# Mutating a minibinder against an Eikenella surface-adhesin E family protein

The target was a surface-adhesin E family protein from *Eikenella*.

Target sequence: MKKYIFIVLLIGMAAFAQAQTNRWKPIYTDDKGTTTYIDTRTASRNGVWSILVGNNSNYNPNENTGGSYAKIHMRIKCRQRQFATTFFAFYDEEQGERVLRNQGNTAIFHDVIPDSEAERMLEYICRRYR

Starting minibinder sequence: SSPENEAERQRLLRELSETKGKLAEALAELEAAEAADKGGDPEIEAKIDALEAKIEALVEKILSLFAQIFNIPV

This is the structural model for those sequences.
């Protein structure tokens, strides 16, 4: 009885973890091993939440694991091909979360440079969230 | 990525690290000034205003540096 319950729970836990894991979509891992995630539940053609996880971190945003990460909000102007970073938070296991926020309307927009991560993000968002 | 793009990435990362250090210093100075502020001392109040303005500028610079790094061709 308990032996078979343990096996069923392990199988169920794996299936449950898989079912919970769709909100944060990995869209790119750079040559330094930093993975960029986007929040598919709140993304729009006007902006996106992103999480960056370095190669030295075990953080997985879909499983809320331990580890260091950065969280960024970006505003996007699809027609103009411009973007701005308007929010930044860094989480470190030792120091906790540190939050930096732009004061509303002061965001500085940049023209997207071809072949950049910014271009990849903008095209992903603008194709999916017209 | 080209050697020029990697050099620019490293330059921006160094500037980001330096700017984060300046922000940490300004935040510590603001905390100390706020703890000393009992109200009615215009010199302390002016220092707080200056620190808040400096912190806002440092945050804007950090956010812009992140955007610039994200905008480097790969």
């Amino acid at each position: 009885m308990k032996k078979y319950i343990f096996i069923v729970l392990l199988i169920g836990m794996a299936a449950f973890a898989q079912a919970q894991t769709n909100r944060w979509k990995p869209i790119y891992t750079d040559d330094k091993g930093t993975t960029t995630y986007i929040d598919t539940r709140t993304a729009s053609r006007n902006g996106v939440w992103s999480i960056l996880v370095g190669n030295n971190s075990n953080y997985n945003p879909n499983e809320n694991t331990g580890g260091s990460y950065a969280k960024i909000h970006m505003r996007i102007k699809c027609r103009q091909r411009q973007f701005a970073t308007t929010f930044f938070a860094f989480y470190d296991e030792e120091q906790g979360e540190r939050v930096l926020r732009n004061q509303g309307n002061t965001a500085i927009f940049h023209d997207v440079i071809p072949d950049s991560e910014a271009e990849r993000m903008l095209e992903y968002i603008c194709r999916r969230y017209r | 990525s080209s050697p020029e793009n990697e050099a620019e990435r490293q330059r921006l990362l160094r500037e980001l690290s330096e700017t984060k250090g300046k922000l940490a210093e300004a935040l510590a100075e603001l905390e100390a000034a706020e703890a000393a502020d009992k109200g009615g001392d215009p010199e302390i109040e002016a220092k707080i205003d200056a620190l808040e303005a400096k912190i806002e500028a440092l945050v804007e610079k950090i956010l812009s540096l992140f955007a610039q790094i994200f905008n480097i061709p790969v």

All structures and binding effects described here were computed, and none was measured.

## Variant 1: E6Y+K20P

Both mutations lay in the binder's first helix, where E6 grazed target K32 and K20 had no lasting contact. Swapping in E6Y+K20P was predicted to make a stronger binder, and this became the best design so far.

Y6 rested against target K32 and P20 against target L100. In the binder's second helix, I62 gained contact with target F88, and F66 with target L52 and T85. The added packing probably helped, though this variant could not separate the two mutations.

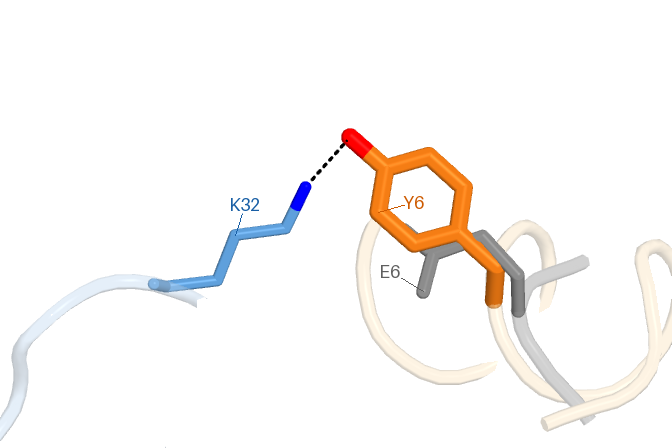
E6Y beside target K32, with the old side chain in gray, the new one in orange and the target in blue. Here and below, any dashes link polar atoms that lie close in one sampled model; the text counts only contacts that most of the models share.

## Variant 2: I62L+A67R

In the second helix, binder I62 touched target F88 and L100, and A67 touched target F83 and H110. With I62L+A67R, the predicted hold on the target loosened greatly, and the pair was dropped.

The binder could not be placed reliably. Arginine may have been too bulky for the alanine's site, but the reshaped side chain at 62 could also have mattered.

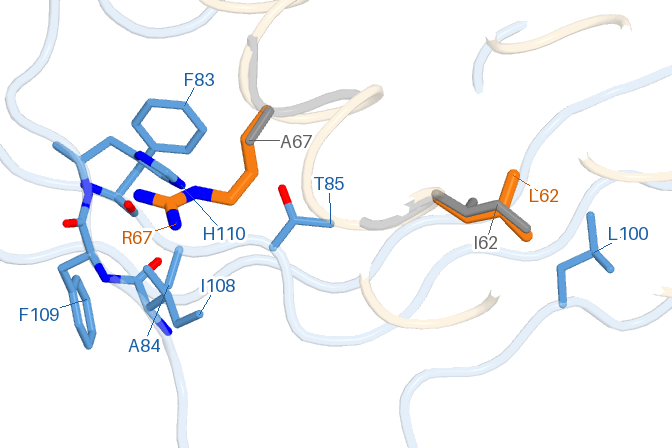
I62L+A67R overlaid on the earlier design's pose, with target residues including F83, L100 and H110.

## Variant 3: P73F

P73, in the binder's terminal loop, lay against target I113 and D115. The computed verdict on P73F was a severely impaired binder, so proline stayed.

No dependable binding arrangement emerged. The loop may have needed proline's rigidity or lacked room for a phenyl ring.

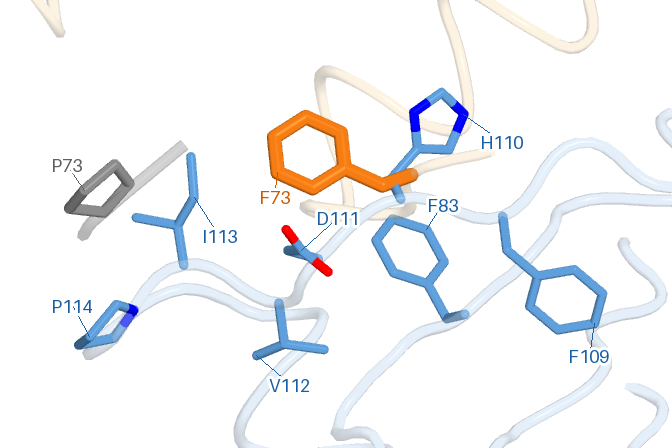
P73F overlaid on the earlier design's pose, with target F83 and F109 through P114.

## Variant 4: A24V+I72V

Binder A24, in the first helix, made no consistent contact, while loop residue I72 brushed target D115, S116 and E117. Predicted binding was greatly weakened relative to the best design so far, and neither mutation was kept.

The variant's placement was uncertain, and the sparse original contacts did not explain so large a loss.

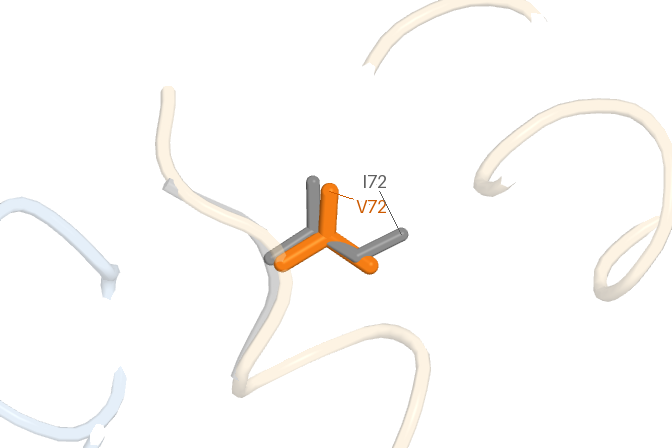
Binder mutation I72V, with no target residue near enough to be drawn.

## Variant 5: N71G+I72V

N71, ending the binder's second helix, touched target F83, I113 and A118, and hydrogen-bonded to S116 and the backbone of D111 and I113. Its neighbour I72 only skimmed the target. With N71G+I72V applied, binding was expected to fall sharply, and the pair was discarded.

There was no trustworthy complex to inspect. Glycine may have frayed the helix end, but I72V could also have been responsible.

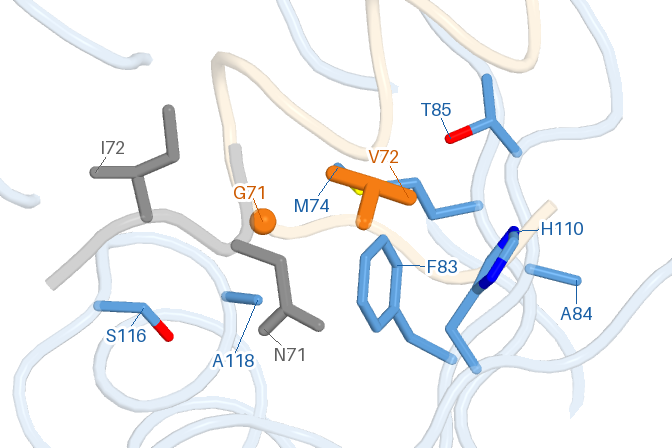
N71G+I72V overlaid on the earlier design's pose, with target residues including F83, S116 and A118.

## Variant 6: V74I

The binder's last residue, V74, formed a backbone-to-backbone hydrogen bond with target D115. In the prediction, V74I seemed to bind about as strongly as the best design so far, and was not adopted.

I74 kept that bond, which needs no particular side chain, and reached target E117. Binder V59 gained target L100 while P73 lost target D115, so the changes may have balanced.

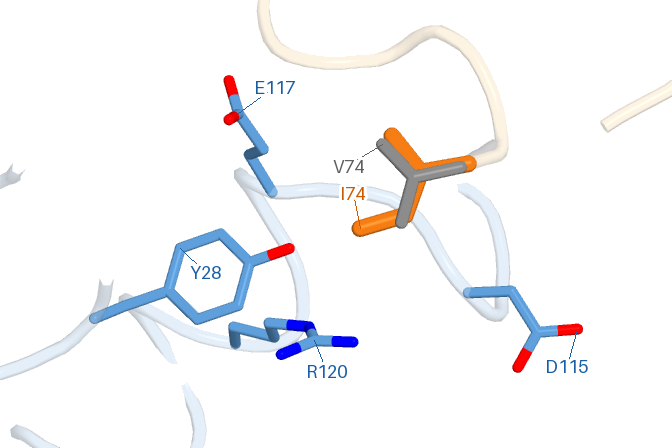
V74I with target Y28, D115, E117 and R120.

## Variant 7: A67R+I72V

Binder A67 sat against target F83 and H110, and I72 lightly met target D115 through E117. Introducing A67R+I72V left a far weaker predicted binder, which was set aside.

No clear binding mode was found. Both mutations had appeared in other damaging pairs, making each suspect, but neither had been isolated.

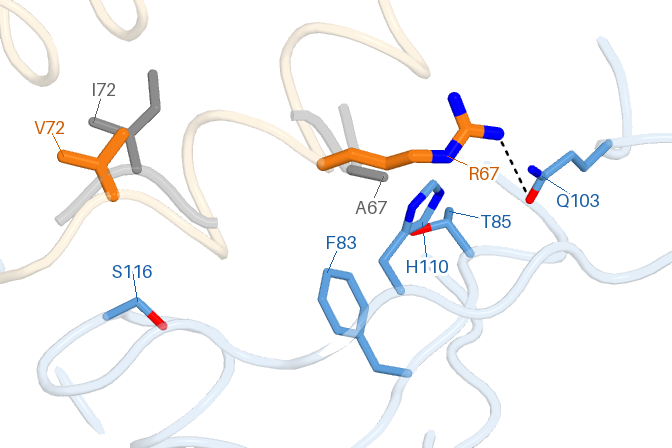
A67R+I72V with target F83, T85, Q103, H110 and S116.

## Variant 8: L63I

L63, in the binder's second helix, lay along the target strand from T85 to F88. With L63I, the modelled hold loosened, so leucine stayed.

I63 kept target T85 but traded the rest of that stretch for R101 and N102, and binder A67 lost target H110. Isoleucine branches closer to the backbone than leucine, which probably made it a poorer fit against the strand.

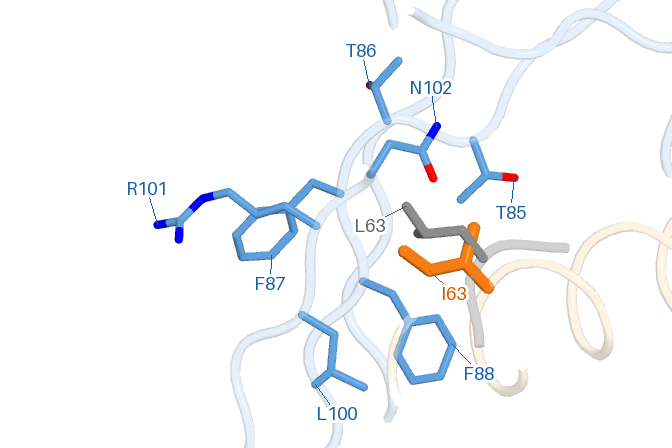
L63I with target T85 through F88 and L100 through N102.

## Variant 9: Y6S

Binder Y6 leaned on target K32. The computed verdict on Y6S was an equivalent binder, and tyrosine remained.

Serine made no persistent contact, so the ring apparently contributed little in this pose. That hinted, without proving it, that K20P had mattered more in the first variant.

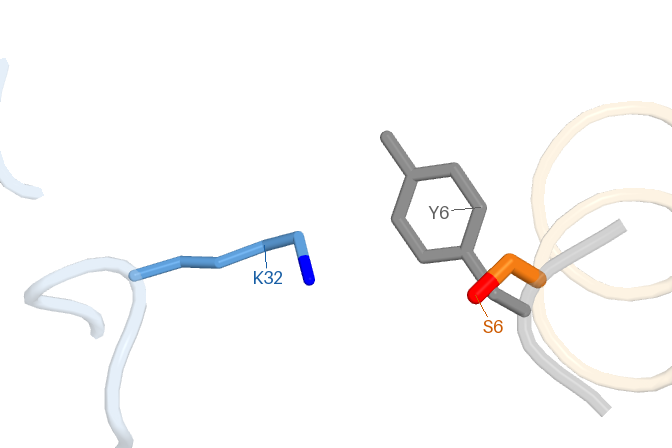
Y6S beside target K32.

## Variant 10: N71A

Binder N71 still touched target F83, I113 and A118, with hydrogen bonds to S116 and the D111 and I113 backbone. For N71A, predicted binding improved relative to the best design so far, and the mutation was carried forward.

A71 only grazed target I113 and S116, and the binder shifted. Its Y6 gained target D30 and D31, and its R9 gained target Y28. Binder I62, F70 and P73 lost target L100, A118 and I113, respectively.

The asparagine's hydrogen bonds were evidently dispensable, perhaps because such bonds must repay the cost of leaving water. Small, helix-favoring alanine may have let the binder settle better without the flexibility that glycine brings.

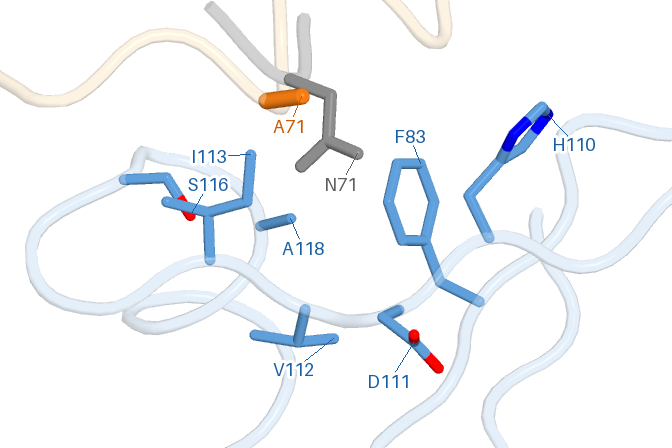
N71A with target residues including F83, D111, I113, S116 and A118.

## Variant 11: Y6E+V74Q

In the shifted pose, binder Y6 touched target D30, D31 and K32. Binder V74 met target Y28, S116 and R120 and kept its backbone bond to D115. With Y6E+V74Q applied, binding was expected to be greatly reduced, and both mutations were dropped.

The complex could not be modelled with confidence. Glutamate may have been repelled by the two aspartates, or glutamine may have lost valine's nonpolar packing.

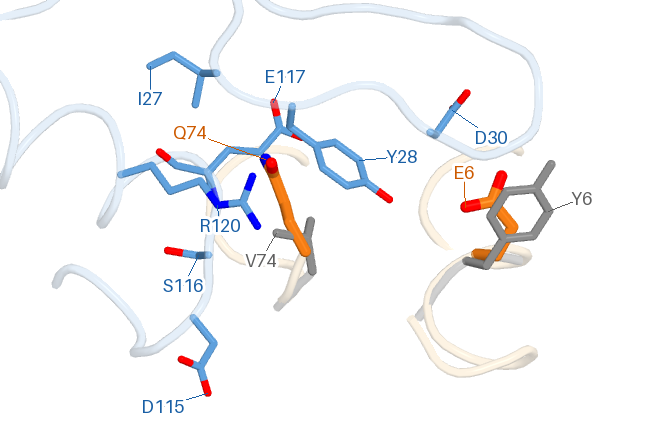
Y6E+V74Q overlaid on the earlier design's pose, with target residues including Y28, D30, D115 and R120.

## Variant 12: L13Y

L13, in the binder's first helix, made a nonpolar contact with target L52. The L13Y variant appeared, by computation, to bind less strongly than the best design so far, and was not kept.

Y13 stretched along target L52 through N55, while binder Q10 exchanged its hydrogen bond to target D30 for a backbone-mediated one with N55. The wider contact may not have compensated for disturbing this part of the helix.

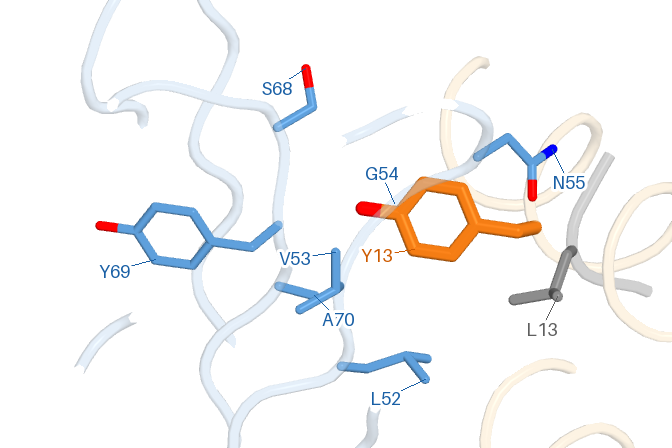
L13Y with target L52 through N55 and S68 through A70.

## Variant 13: I69V

Binder I69 touched target L52 from the second helix. Swapping in I69V was predicted to leave an equally good binder, so isoleucine stayed.

V69 still reached target L52, suggesting that the extra carbon was unnecessary. Binder L23 moved its contact from target L100 to V99.

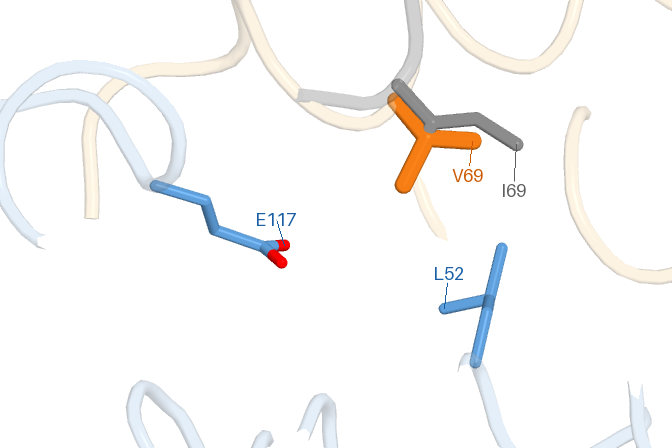
I69V with target L52 and E117.

## Variant 14: R9F+L23F

In the first helix, binder R9 lay against target Y28 and D30 and formed salt bridges with D30 and E117. Binder L23 touched target F88 and L100. With R9F+L23F, the predicted hold loosened drastically, and the pair was rejected.

No reliable placement emerged. Phenylalanine cannot form arginine's salt bridges, a plausible cause, although a ring at 23 might also have crowded the interface.

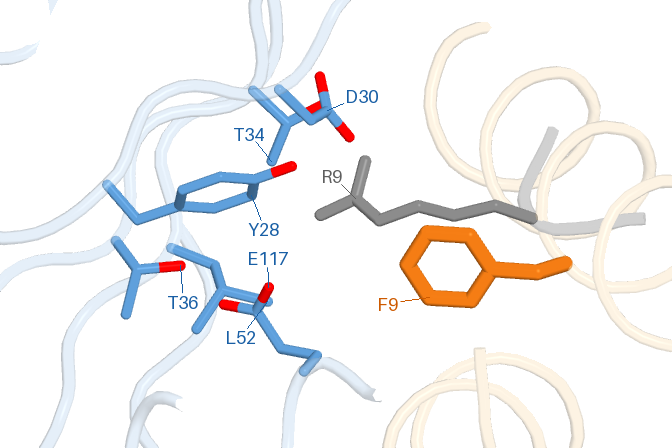
R9F with target residues including Y28, D30 and E117.

## Variant 15: R9W+F70M

Binder R9 bridged target D30 and E117. F70, late in the second helix, nestled among target I72, M74, F83, E117 and M121, and its backbone hydrogen-bonded to that of E117 and A118. The computed verdict on R9W+F70M was a badly impaired binder, and neither mutation was retained.

The new contacts could not be determined. Losing the positive charge, the well-enclosed phenyl ring or both could have explained the result.

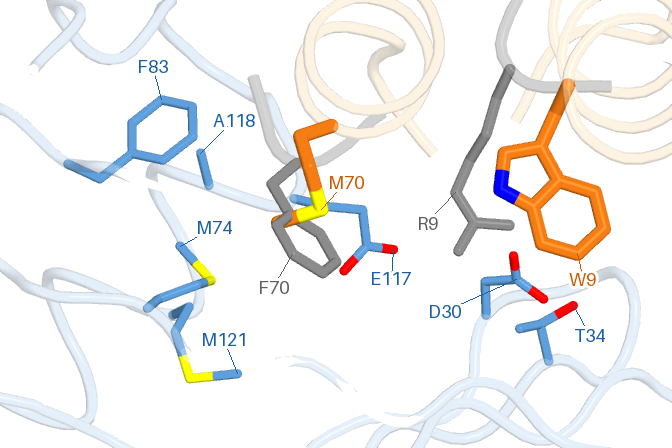
R9W+F70M with target residues including D30, M74, F83, E117 and M121.

## Variant 16: E56Q

E56, in the binder's second helix, had no regular partner on the target. For E56Q, predicted binding was unchanged relative to the best design so far, and glutamate stayed.

Q56 brushed target R101 and Q103, probably too lightly to matter.

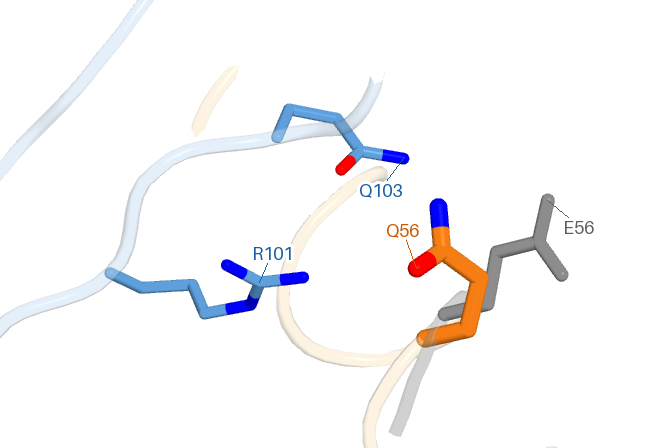
E56Q with target R101 and Q103.

## Variant 17: L63H

Binder L63 now touched target T85 and F88. With L63H applied, binding was expected to be enhanced, and this became the best design so far.

H63 lay along target T85 through F88 and hydrogen-bonded to both the side chain and the backbone of T85, while binder Y6 lost target K32. Histidine probably suited this strand because its flat ring could pack while offering polar atoms that leucine and isoleucine lack.

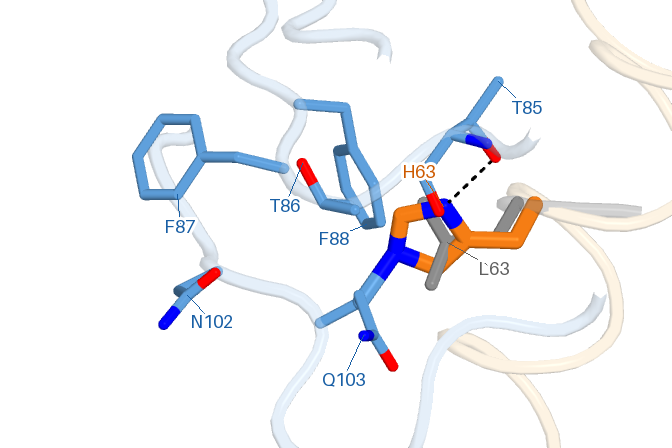
L63H with target T85 through F88, N102 and Q103.

## Variant 18: P20H

Binder P20 by now rested on target F90. In the prediction, P20H seemed to bind about as strongly as the best design so far, so proline remained.

H20 touched target F90 and R98. Binder Y6 regained target K32, and binder R9 and Q10 formed hydrogen bonds to target T36 and N55, respectively. The contacts did not explain why these additions brought no benefit.

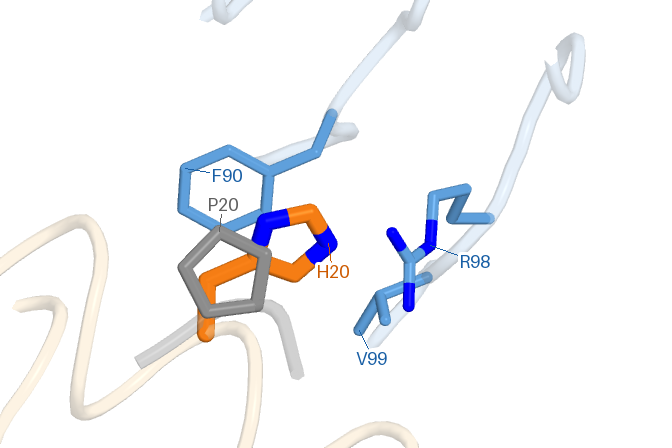
P20H with target F90, R98 and V99.

## Variant 19: E56Q

With H63 in place, binder E56 still lacked a stable contact. Swapping in E56Q again left an equally good predicted binder, and it was not adopted.

Q56 found no lasting partner either, although binder P73 gained target D115. The charge at 56 appeared unimportant.

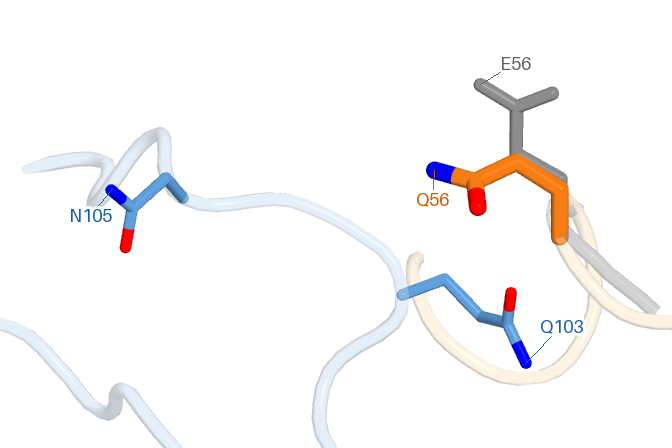
E56Q with target Q103 and N105.

## The best design and what the target favored

The best design overall carried E6Y+K20P+L63H+N71A. It was predicted to bind far better than the starting design, through a confidently modelled interface.

Final sequence: SSPENYAERQRLLRELSETPGKLAEALAELEAAEAADKGGDPEIEAKIDALEAKIEALVEKIHSLFAQIFAIPV

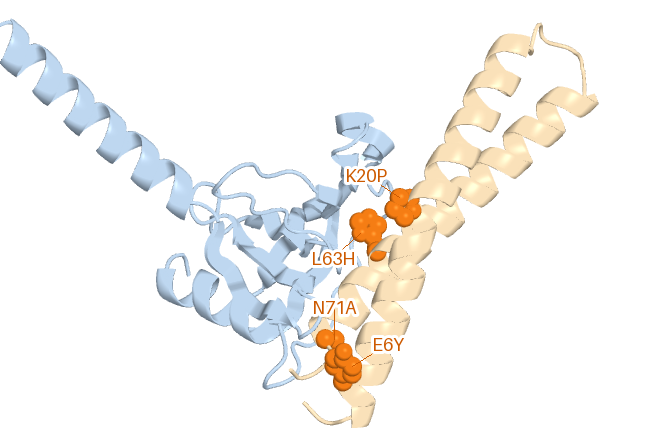
The whole final complex, with the target in pale blue, the binder in pale orange and side chains that differ from the start as orange spheres.

The predictions favored a largely nonpolar binder face against the target's strands. At its core, binder F66 met target L52, A70, I72, F88 and F90, and binder F70 met target T36, M74, F83, E117 and M121. Binder L16, P20, L23, V59 and I62 together covered target F88 and F90, while L13 lay on target T34 and L52, and the small A67 on target F83 and H110.

The favored polar contacts were specific: histidine at 63 for target T85, with arginine at 9 bridging target D30 and E117, and Q10 also bonding to D30. The backbones of binder F70 and V74 fastened to target E117, A118 and D115. At binder position 71, alanine was preferred to a hydrogen-bonding asparagine.

The predictions tolerated Y6S, P20H, E56Q, I69V and V74I where they were tried, but argued against isoleucine at 63, tyrosine at 13 and phenylalanine at 73. They also suggested avoiding aromatic residues at 9, arginine at 67 and valine at 72, though these were only tested in pairs.